Designing a minibinder against a YgjP-like metallopeptidase domain

The site spreads over strands, loops and helices, with greasy and aromatic side chains lying among charged ones. A binder must cover the nonpolar patches without leaving polar groups cut off from both water and a partner. The target is a YgjP-like metallopeptidase domain-containing protein from Rhizobiales bacterium UBA3134. All structures and binding outcomes here are computer predictions, not measurements.

Target sequence: MLRVDLGGQDCVVTLRRSLRSRRLTLRLSNATGAVTVTAPPQLRLSAITAFIDRHRPWIVERLTRQPQRLRFTDGAVVPLRGIPHRLRESGDYRGRVQVEEGEYPCLVIPGDTPHVERRLVDFLKAEARRDLERAVATYTALTGTSAARLVLRDGSSRWGSCAANGALSFSWRLILAPPLVLDYVAAHEVAHLKHMNHGPNFWRLLNEICPGTAAAKAWMSANGASLHAYGPPPGPRRAVPPA

Starting 94-residue binder: FDPEFARQFFEALKKFGPQIMDPQYLQQLHDLLEDLRDIRKARRAGDEKKAKEQLEKYEKDLKEFEEYFRKNFPEQKELLEQILERLNKMLNQN

Modelled complex:
Amino acid sequence: MLRVDLGGQDCVVTLRRSLRSRRLTLRLSNATGAVTVTAPPQLRLSAITAFIDRHRPWIVERLTRQPQRLRFTDGAVVPLRGIPHRLRESGDYRGRVQVEEGEYPCLVIPGDTPHVERRLVDFLKAEARRDLERAVATYTALTGTSAARLVLRDGSSRWGSCAANGALSFSWRLILAPPLVLDYVAAHEVAHLKHMNHGPNFWRLLNEICPGTAAAKAWMSANGASLHAYGPPPGPRRAVPPA
Amino acid sequence: FDPEFARQFFEALKKFGPQIMDPQYLQQLHDLLEDLRDIRKARRAGDEKKAKEQLEKYEKDLKEFEEYFRKNFPEQKELLEQILERLNKMLNQN
């Protein structure tokens, strides 16, 4: 890990040395804003820091474009399945989150300020599970596979995963995105039940069962960081077996 | 506004640029739509003082939205033009 001063702020840059790298590369994660430099194994640290310094204006520009966090409070606007909804506290501790349709869709949440965010997150997780269970059932039927179980997570580095035992994990934040995005991620993880690696057979299967793959990938590239800016920050990652 | 107005507004914008899910963008744009509804209500009620107050709020909110959009989404000029055009059309309808 390297600490680099970027326009008066300390920034932690992850240094990765790879036997496969023949030159320095720099990546910024749209999901987290994390900066990673990949370098050949023998390259001197001074060359790596010079490379980072050369790209400093680009890094600073990208980091200043990261979306600011929106907490779930009364009056906030939050997408549900890609549709903006105004949050409204009911002030009554009884009942469930209600979706009100109309010219301005609303989410009416029982309770007041300290409880509203937790209750909305619980509601969003329930909606995400329902949609993901439906999508996984569809894609496992199409592929002749079965999932061991479905787990919701809030990881910052991936939207879904498939463990070797067939457990599928998904970010609940997928419910904020248009349904085609959640559907794509479900199809992607179900395809791993047949093809563990991202080889030609995996992509052939995925594109066959999920024609919206390209559109969903483009959407996630443009909007993924924004989904992590809604509500509480992502929690600590759970250990998940590798796919 | 009809029951589908907000949905139709955001749907119409999709052809002019990628969907933007940035929290401040969605908040500010939704606020502008509500500002316009409030102006229309005041005008229909004949409350000139209220309509003027709401118009001043709308104009302030629009300036803040334009500044935020141009800073954070400078590559999306056509989308901004379409947003501003539609908002202005709505402002001038009675």
């Amino acid at each position: 890990m390297l600490r680099v001063d970027l326009g008066g702020q300390d920034c932690v840059v992850t240094l990765r040395r790879s036997l496969r790298s023949r030159r320095l590369t720099l990546r910024l994660s749209n999901a987290t804003g994390a900066v990673t430099v990949t370098a050949p194994p023998q390259l001197r640290l001074s060359a790596i820091t010079a490379f980072i310094d050369r790209h400093r204006p680009w890094i600073v520009e990208r980091l200043t474009r990261q979306p600011q966090r929106l907490r779930f409070t009364d009056g906030a606007v939050v997408p549900l399945r890609g549709i903006p909804h105004r949050l409204r506290e009911s002030g009554d501790y009884r009942g469930r989150v209600q979706v009100e349709e109309g010219e301005y869709p609303c989410l009416v949440i029982p309770g007041d300020t300290p409880h509203v965010e937790r209750r909305l997150v619980d509601f969003l997780k329930a909606e995400a599970r329902r949609d993901l269970e439906r999508a996984v059932a569809t894609y496992t039927a199409l592929t002749g596979t079965s999932a061991a179980r479905l787990v919701l997570r809030d990881g910052s580095s991936r939207w879904g995963s498939c463990a070797a035992n067939g457990a599928l994990s998904f970010s609940w934040r997928l419910i904020l995105a248009p349904p085609l995005v959640l559907d794509y991620v479900a199809a992607h993880e179900v395809a791993h039940l047949k093809h563990m690696n991202h080889g030609p057979n995996f992509w052939r299967l995925l594109n066959e069962i999920c024609p919206g793959t390209a559109a969903a990938k483009a959407w996630m590239s443009a909007n993924g960081a924004s989904l992590h800016a809604y509500g509480p920050p992502p929690g600590p990652r759970r250990a998940v077996p590798p796919a | 506004f009809d029951p589908e107005f907000a949905r139709q507004f955001f749907e119409a914008l999709k052809k002019f640029g990628p969907q933007i899910m940035d929290p401040q963008y969605l908040q500010q744009l939704h606020d502008l739509l509500e500002d316009l509804r409030d102006i229309r209500k005041a005008r229909r009620a004949g409350d000139e003082k209220k309509a003027k107050e709401q118009l001043e709020k709308y104009e302030k909110d629009l300036k803040e939205f334009e500044e935020y959009f141009r800073k954070n989404f400078p590559e999306q000029k056509e989308l901004l033009e379409q947003i501003l055009e539609r908002l202005n059309k709505m402002l001038n309808q009675n």

Each trial makes replacements in the parent sequence, the best binder so far, and is compared with it. Residues belong to the binder unless assigned to the target.

1. Q: What do R7->I and D31->E do together?
A: They are predicted to weaken binding greatly, so the parent stays. In helix 1, R7 lay against target I83 and paired with target E101; in helix 2, D31 paired with target R86. Neither new residue holds a steady contact, even though glutamate keeps the charge, and F10 leaves target P84. Either replacement could be responsible.

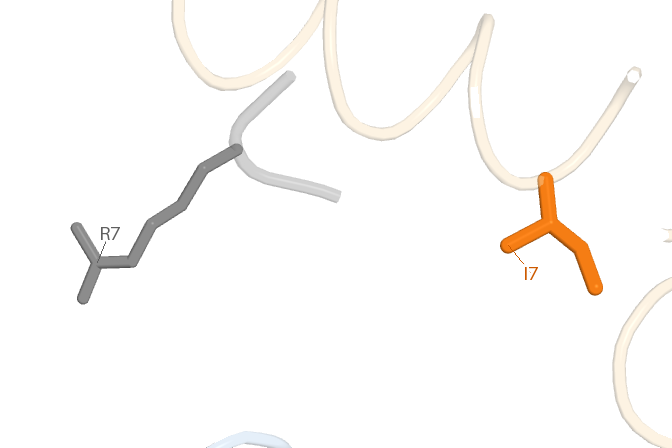
R7->I, with the old binder laid onto the new pose, the old side chain gray and the new orange; target residues, blue in close-ups, are too distant to appear. Throughout, dashed lines are the polar contacts of just the one model drawn; the text counts only contacts that most of the models share.

2. Q: How does L26->E in helix 2 fare?
A: The variant is predicted to bind far more weakly and is dropped. L26 rested on target P79, whereas the glutamate version finds no reliable placement. Burying a charge against that nonpolar ring is probably costly.

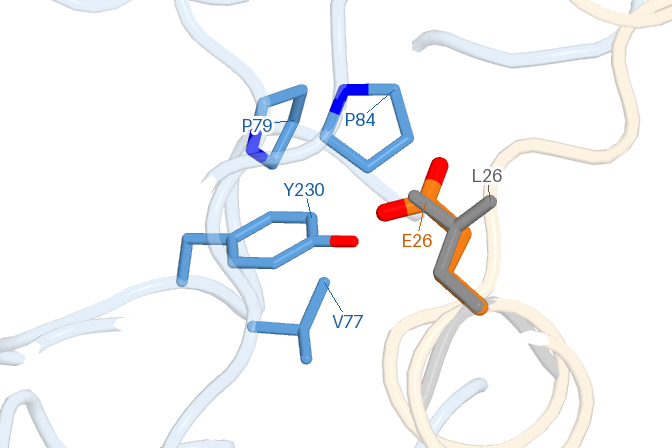
L26->E laid onto the earlier pose, with target V77, P79, P84 and Y230.

3. Q: What follows from F5->W with M21->H?
A: Predicted binding weakens sharply, and the parent is kept. F5 only grazed target Y104, but M21, in the loop between helices 1 and 2, nestled against target P79, W219 and N223. The variant has no convincing bound arrangement. Polar histidine may suit that hollow poorly, though the bulkier tryptophan could also interfere.

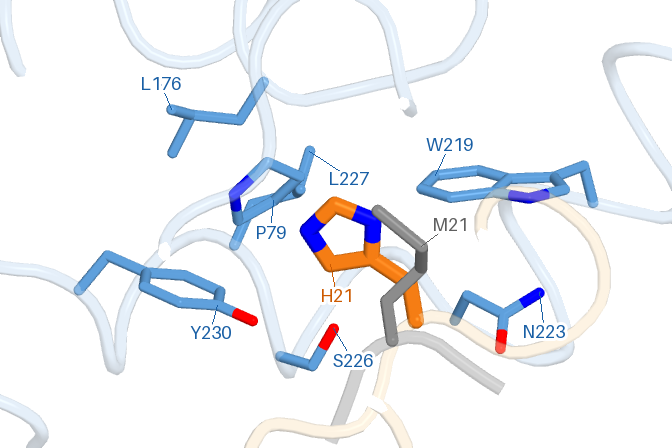
M21->H beside target P79, W219, N223 and L227.

4. Q: What about D2->S and Q19->N?
A: Predicted binding is essentially unchanged, so neither is kept. Position 2 merely brushes target E103 either way. At the end of helix 1, N19 trades glutamine's hydrogen bond to target W219 for one involving backbone and retains the link to target N223, apparently an even exchange.

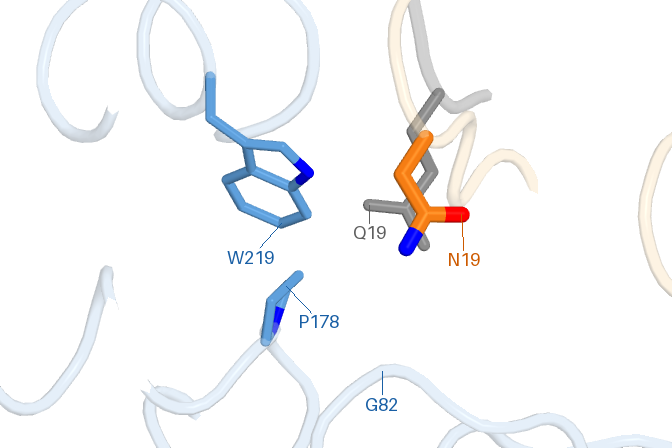
Q19->N with target G82, P178 and W219.

5. Q: What happens with L13->I and M21->I?
A: The pair is predicted to strengthen binding and gives the new parent. Position 13, in helix 1, has no steady contact before or after. I21 stays against target P79 and W219 and reaches target S226 and L227, while losing a backbone hydrogen bond to target N223. L26 also gains target P84. Snugger nonpolar packing may help, but neither replacement is tested alone here.

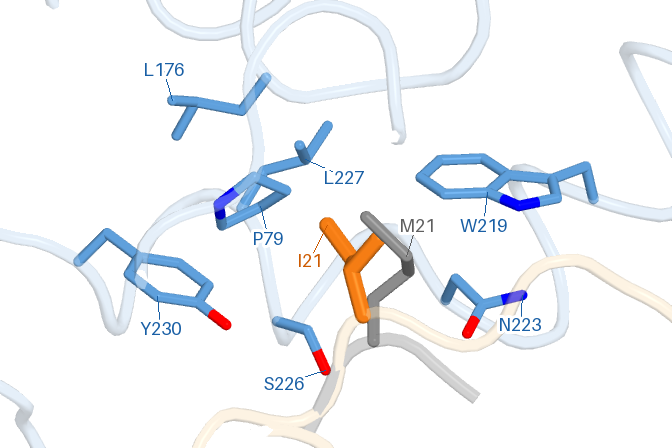
M21->I among target P79, W219, S226 and L227.

6. Q: How does helix 1 take E4->I and F10->P?
A: Binding is predicted to be much weaker, and both are discarded. E4 skimmed target G102 and E103, while F10 leaned on target P84; now the complex cannot be placed with confidence. Proline removes the aromatic ring and disrupts helical hydrogen bonding, making it the likelier cause.

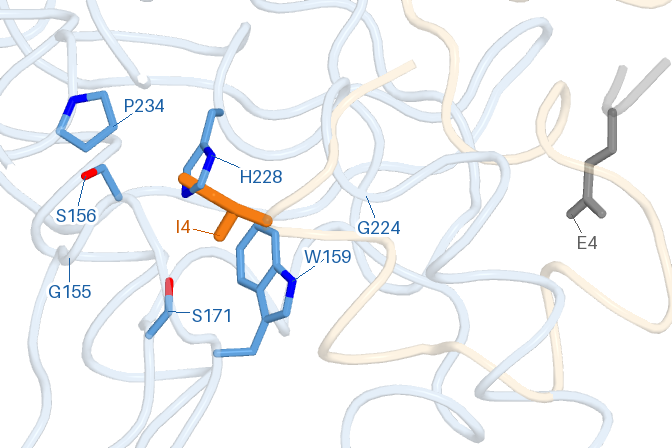
E4->I laid onto the earlier pose, with target residues including G155, S156, W159 and H228.

7. Q: What comes of F5->V with I21->F?
A: This variant is predicted to bind much more weakly, leaving the parent in place. No dependable pose emerges. Valine may be too short to preserve F5's contacts with target E103 and Y104, or a rigid ring may crowd I21's niche between target P79 and W219.

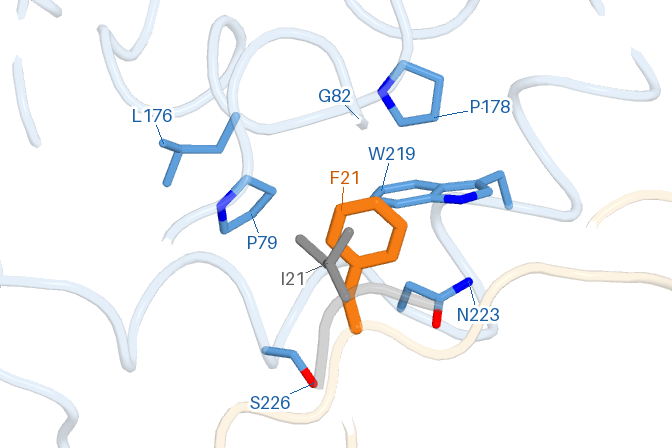
I21->F near target P79, W219, N223 and S226.

8. Q: What is the effect of H30->M in helix 2?
A: It is predicted to strengthen binding greatly and is carried forward. H30 touched target V77 and Y104 and hydrogen-bonded to target R86. M30 lies on target V77 and P84, suggesting that nonpolar cover is worth more here than that bond. The binder also shifts: F9 meets target Y104, F10 meets target E101 and E103, and R7 loses its salt bridge.

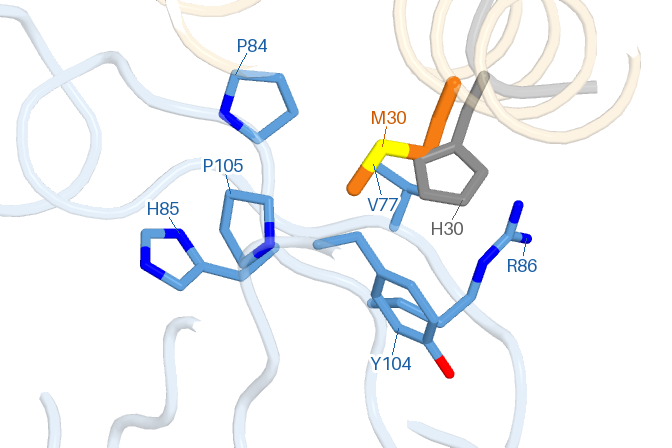
H30->M with target V77, P84, R86 and Y104.

9. Q: How do D22->S and D31->N compare with the parent?
A: They are predicted to weaken binding and are set aside. Loop position 22 has only glancing contacts either way, while N31 turns the salt bridge with target R86 into a hydrogen bond. The binder shifts, undoing the contacts that F9 and F10 had just gained. That movement may matter more than the lost ion pair.

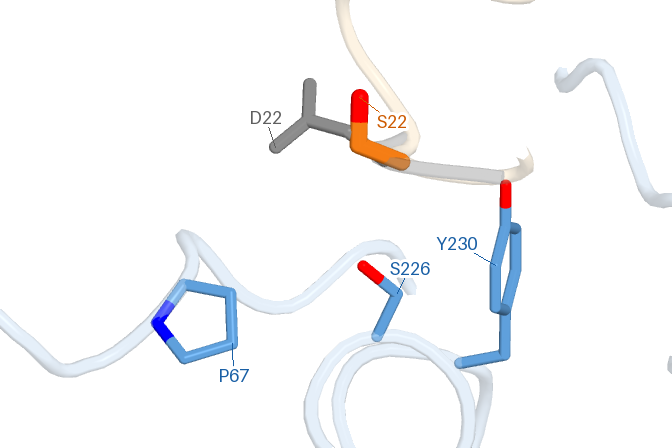
D22->S near target P67, S226 and Y230.

10. Q: What does L26->I do?
A: Predicted binding holds level, so leucine stays. Isoleucine keeps target P79 and P84 and adds target V77, V78 and Y230. Nonpolar character seems to count for more here than branching or extra neighbours.

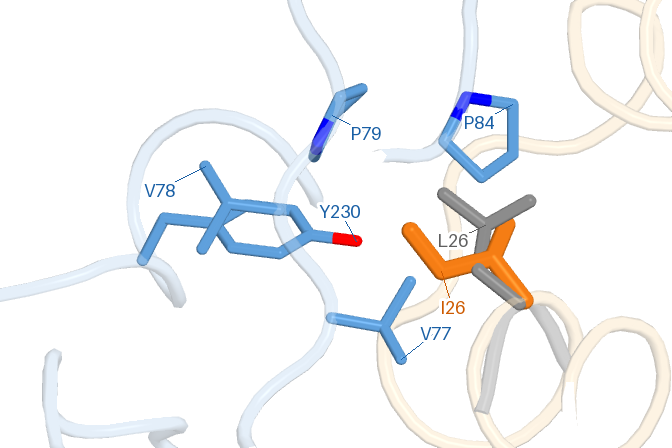
L26->I amid target V77, V78, P79, P84 and Y230.

11. Q: What results from F10->Y with M30->F?
A: The variant is predicted to bind more tightly and becomes the parent. Y10 still lies on target Y104 and P105, but exchanges packing on target E101 and E103 for hydrogen bonds to the backbone of target G102 and Y104. F30 keeps target V77 and P84 and spreads onto target H85, R86, Y104 and P105. The added hydroxyl and the broad ring both plausibly contribute; their shares are unknown.

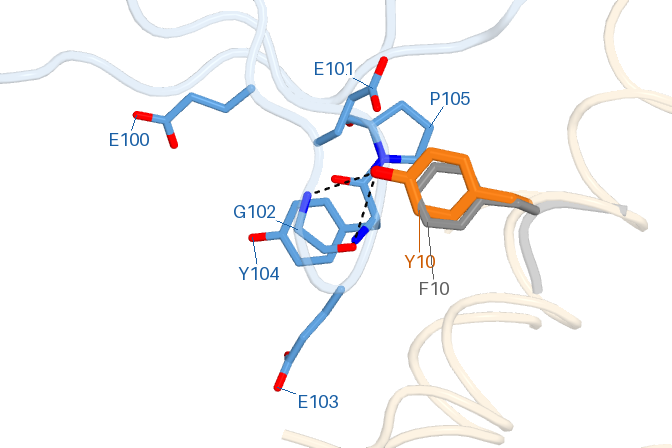
F10->Y beside the target stretch from E100 to P105.

12. Q: How does K41->A in helix 2 fare?
A: It makes no real difference to predicted binding and is not adopted. The salt bridge to target E103 disappears, perhaps cheaply because water competes for such charges and R37 offers that glutamate another partner.

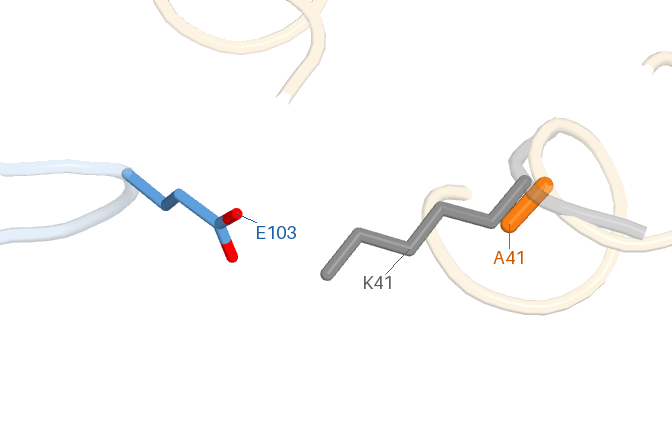
K41->A with target E103.

13. Q: What happens with I21->M?
A: Binding is predicted to stay about the same, and isoleucine remains. Methionine loses target S226 but preserves the other packing and the backbone hydrogen bonds to target N223 and Y230. Both side chains appear to fit, which cautions against crediting I21 alone for trial 5.

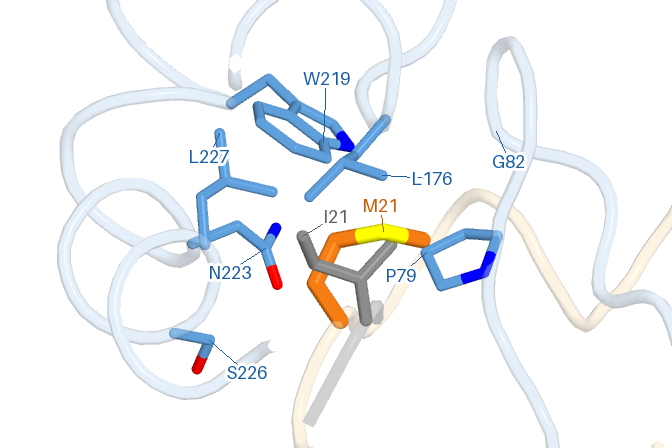
I21->M among target P79, W219, N223 and L227.

14. Q: What about P18->M and D31->Q?
A: Predicted binding hardly moves, so the parent stands. Near the end of helix 1, M18 keeps proline's contacts with target G82 and W219 and adds target I83 and P178. Q31 gives up the salt bridge and only grazes target R86. Either both effects are small or they cancel.

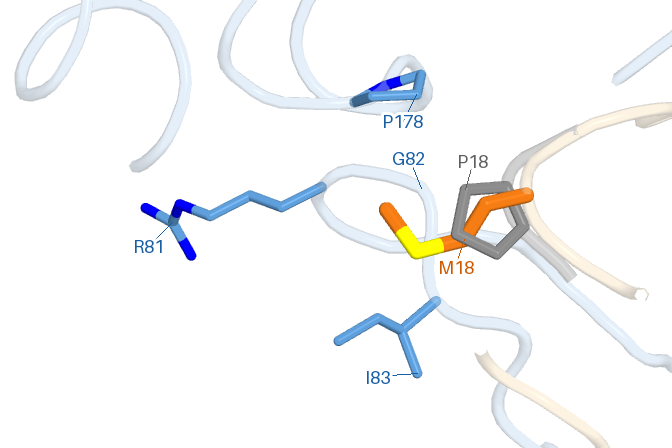
P18->M with target R81, G82, I83 and P178.

15. Q: What does R37->K do in helix 2?
A: The variant is predicted to bind about as well and is not carried forward. Lysine still rests on target Y104 but touches target E103 without arginine's salt bridge. That pairing seems dispensable too, at least with K41 present.

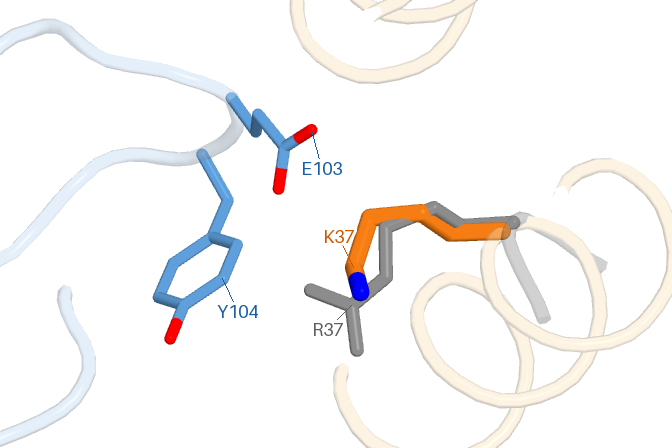
R37->K beside target E103 and Y104.

16. Q: What follows from I21->L with F30->Q?
A: Together they are predicted to weaken binding severely, so the parent is retained. L21 preserves isoleucine's contacts, whereas Q30 keeps only target V77. Y10 also loses its hydrogen bonds, and F9 leaves target P105. Swapping the ring for a polar amide is the probable cause, though it is not isolated.

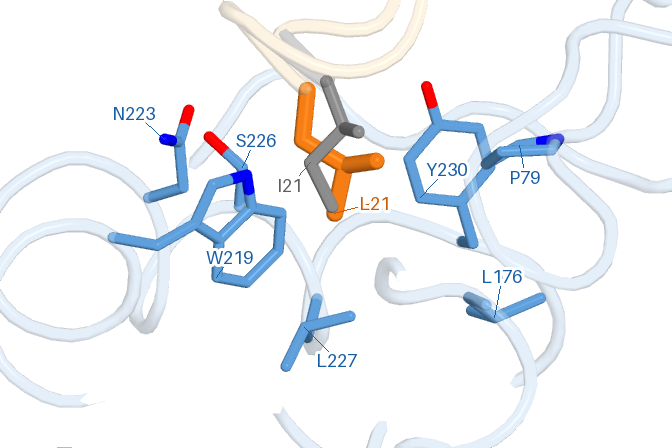
I21->L among target P79, W219, L227 and Y230.

The best design overall comes from trial 11. It carries F10->Y, L13->I, M21->I and H30->F, has a confidently modelled interface, and is predicted to bind far more tightly than the start.

Final binder: FDPEFARQFYEAIKKFGPQIIDPQYLQQLFDLLEDLRDIRKARRAGDEKKAKEQLEKYEKDLKEFEEYFRKNFPEQKELLEQILERLNKMLNQN

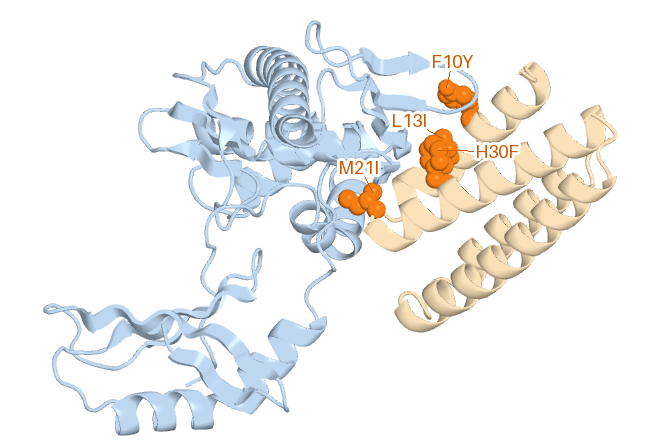
The whole final complex, with the target pale blue, the binder pale orange and side chains differing from the start as orange spheres.

For this target, the predictions favor a nonpolar centre: methionine or phenylalanine at binder position 30 over target V77 and P84, leucine or isoleucine at 26 on target P79, and isoleucine or methionine at 21 against target P79, W219 and L227. An aromatic residue suits position 10, where tyrosine can also hydrogen-bond to the target's G102–Y104 loop. The salt bridges from 37 and 41 look individually expendable, while the evidence for D31 is mixed.

The predictions argue against a negative charge at 26 and a polar side chain at 30. Proline at 10 and rings at 21 also look risky, although each was tried only alongside another replacement.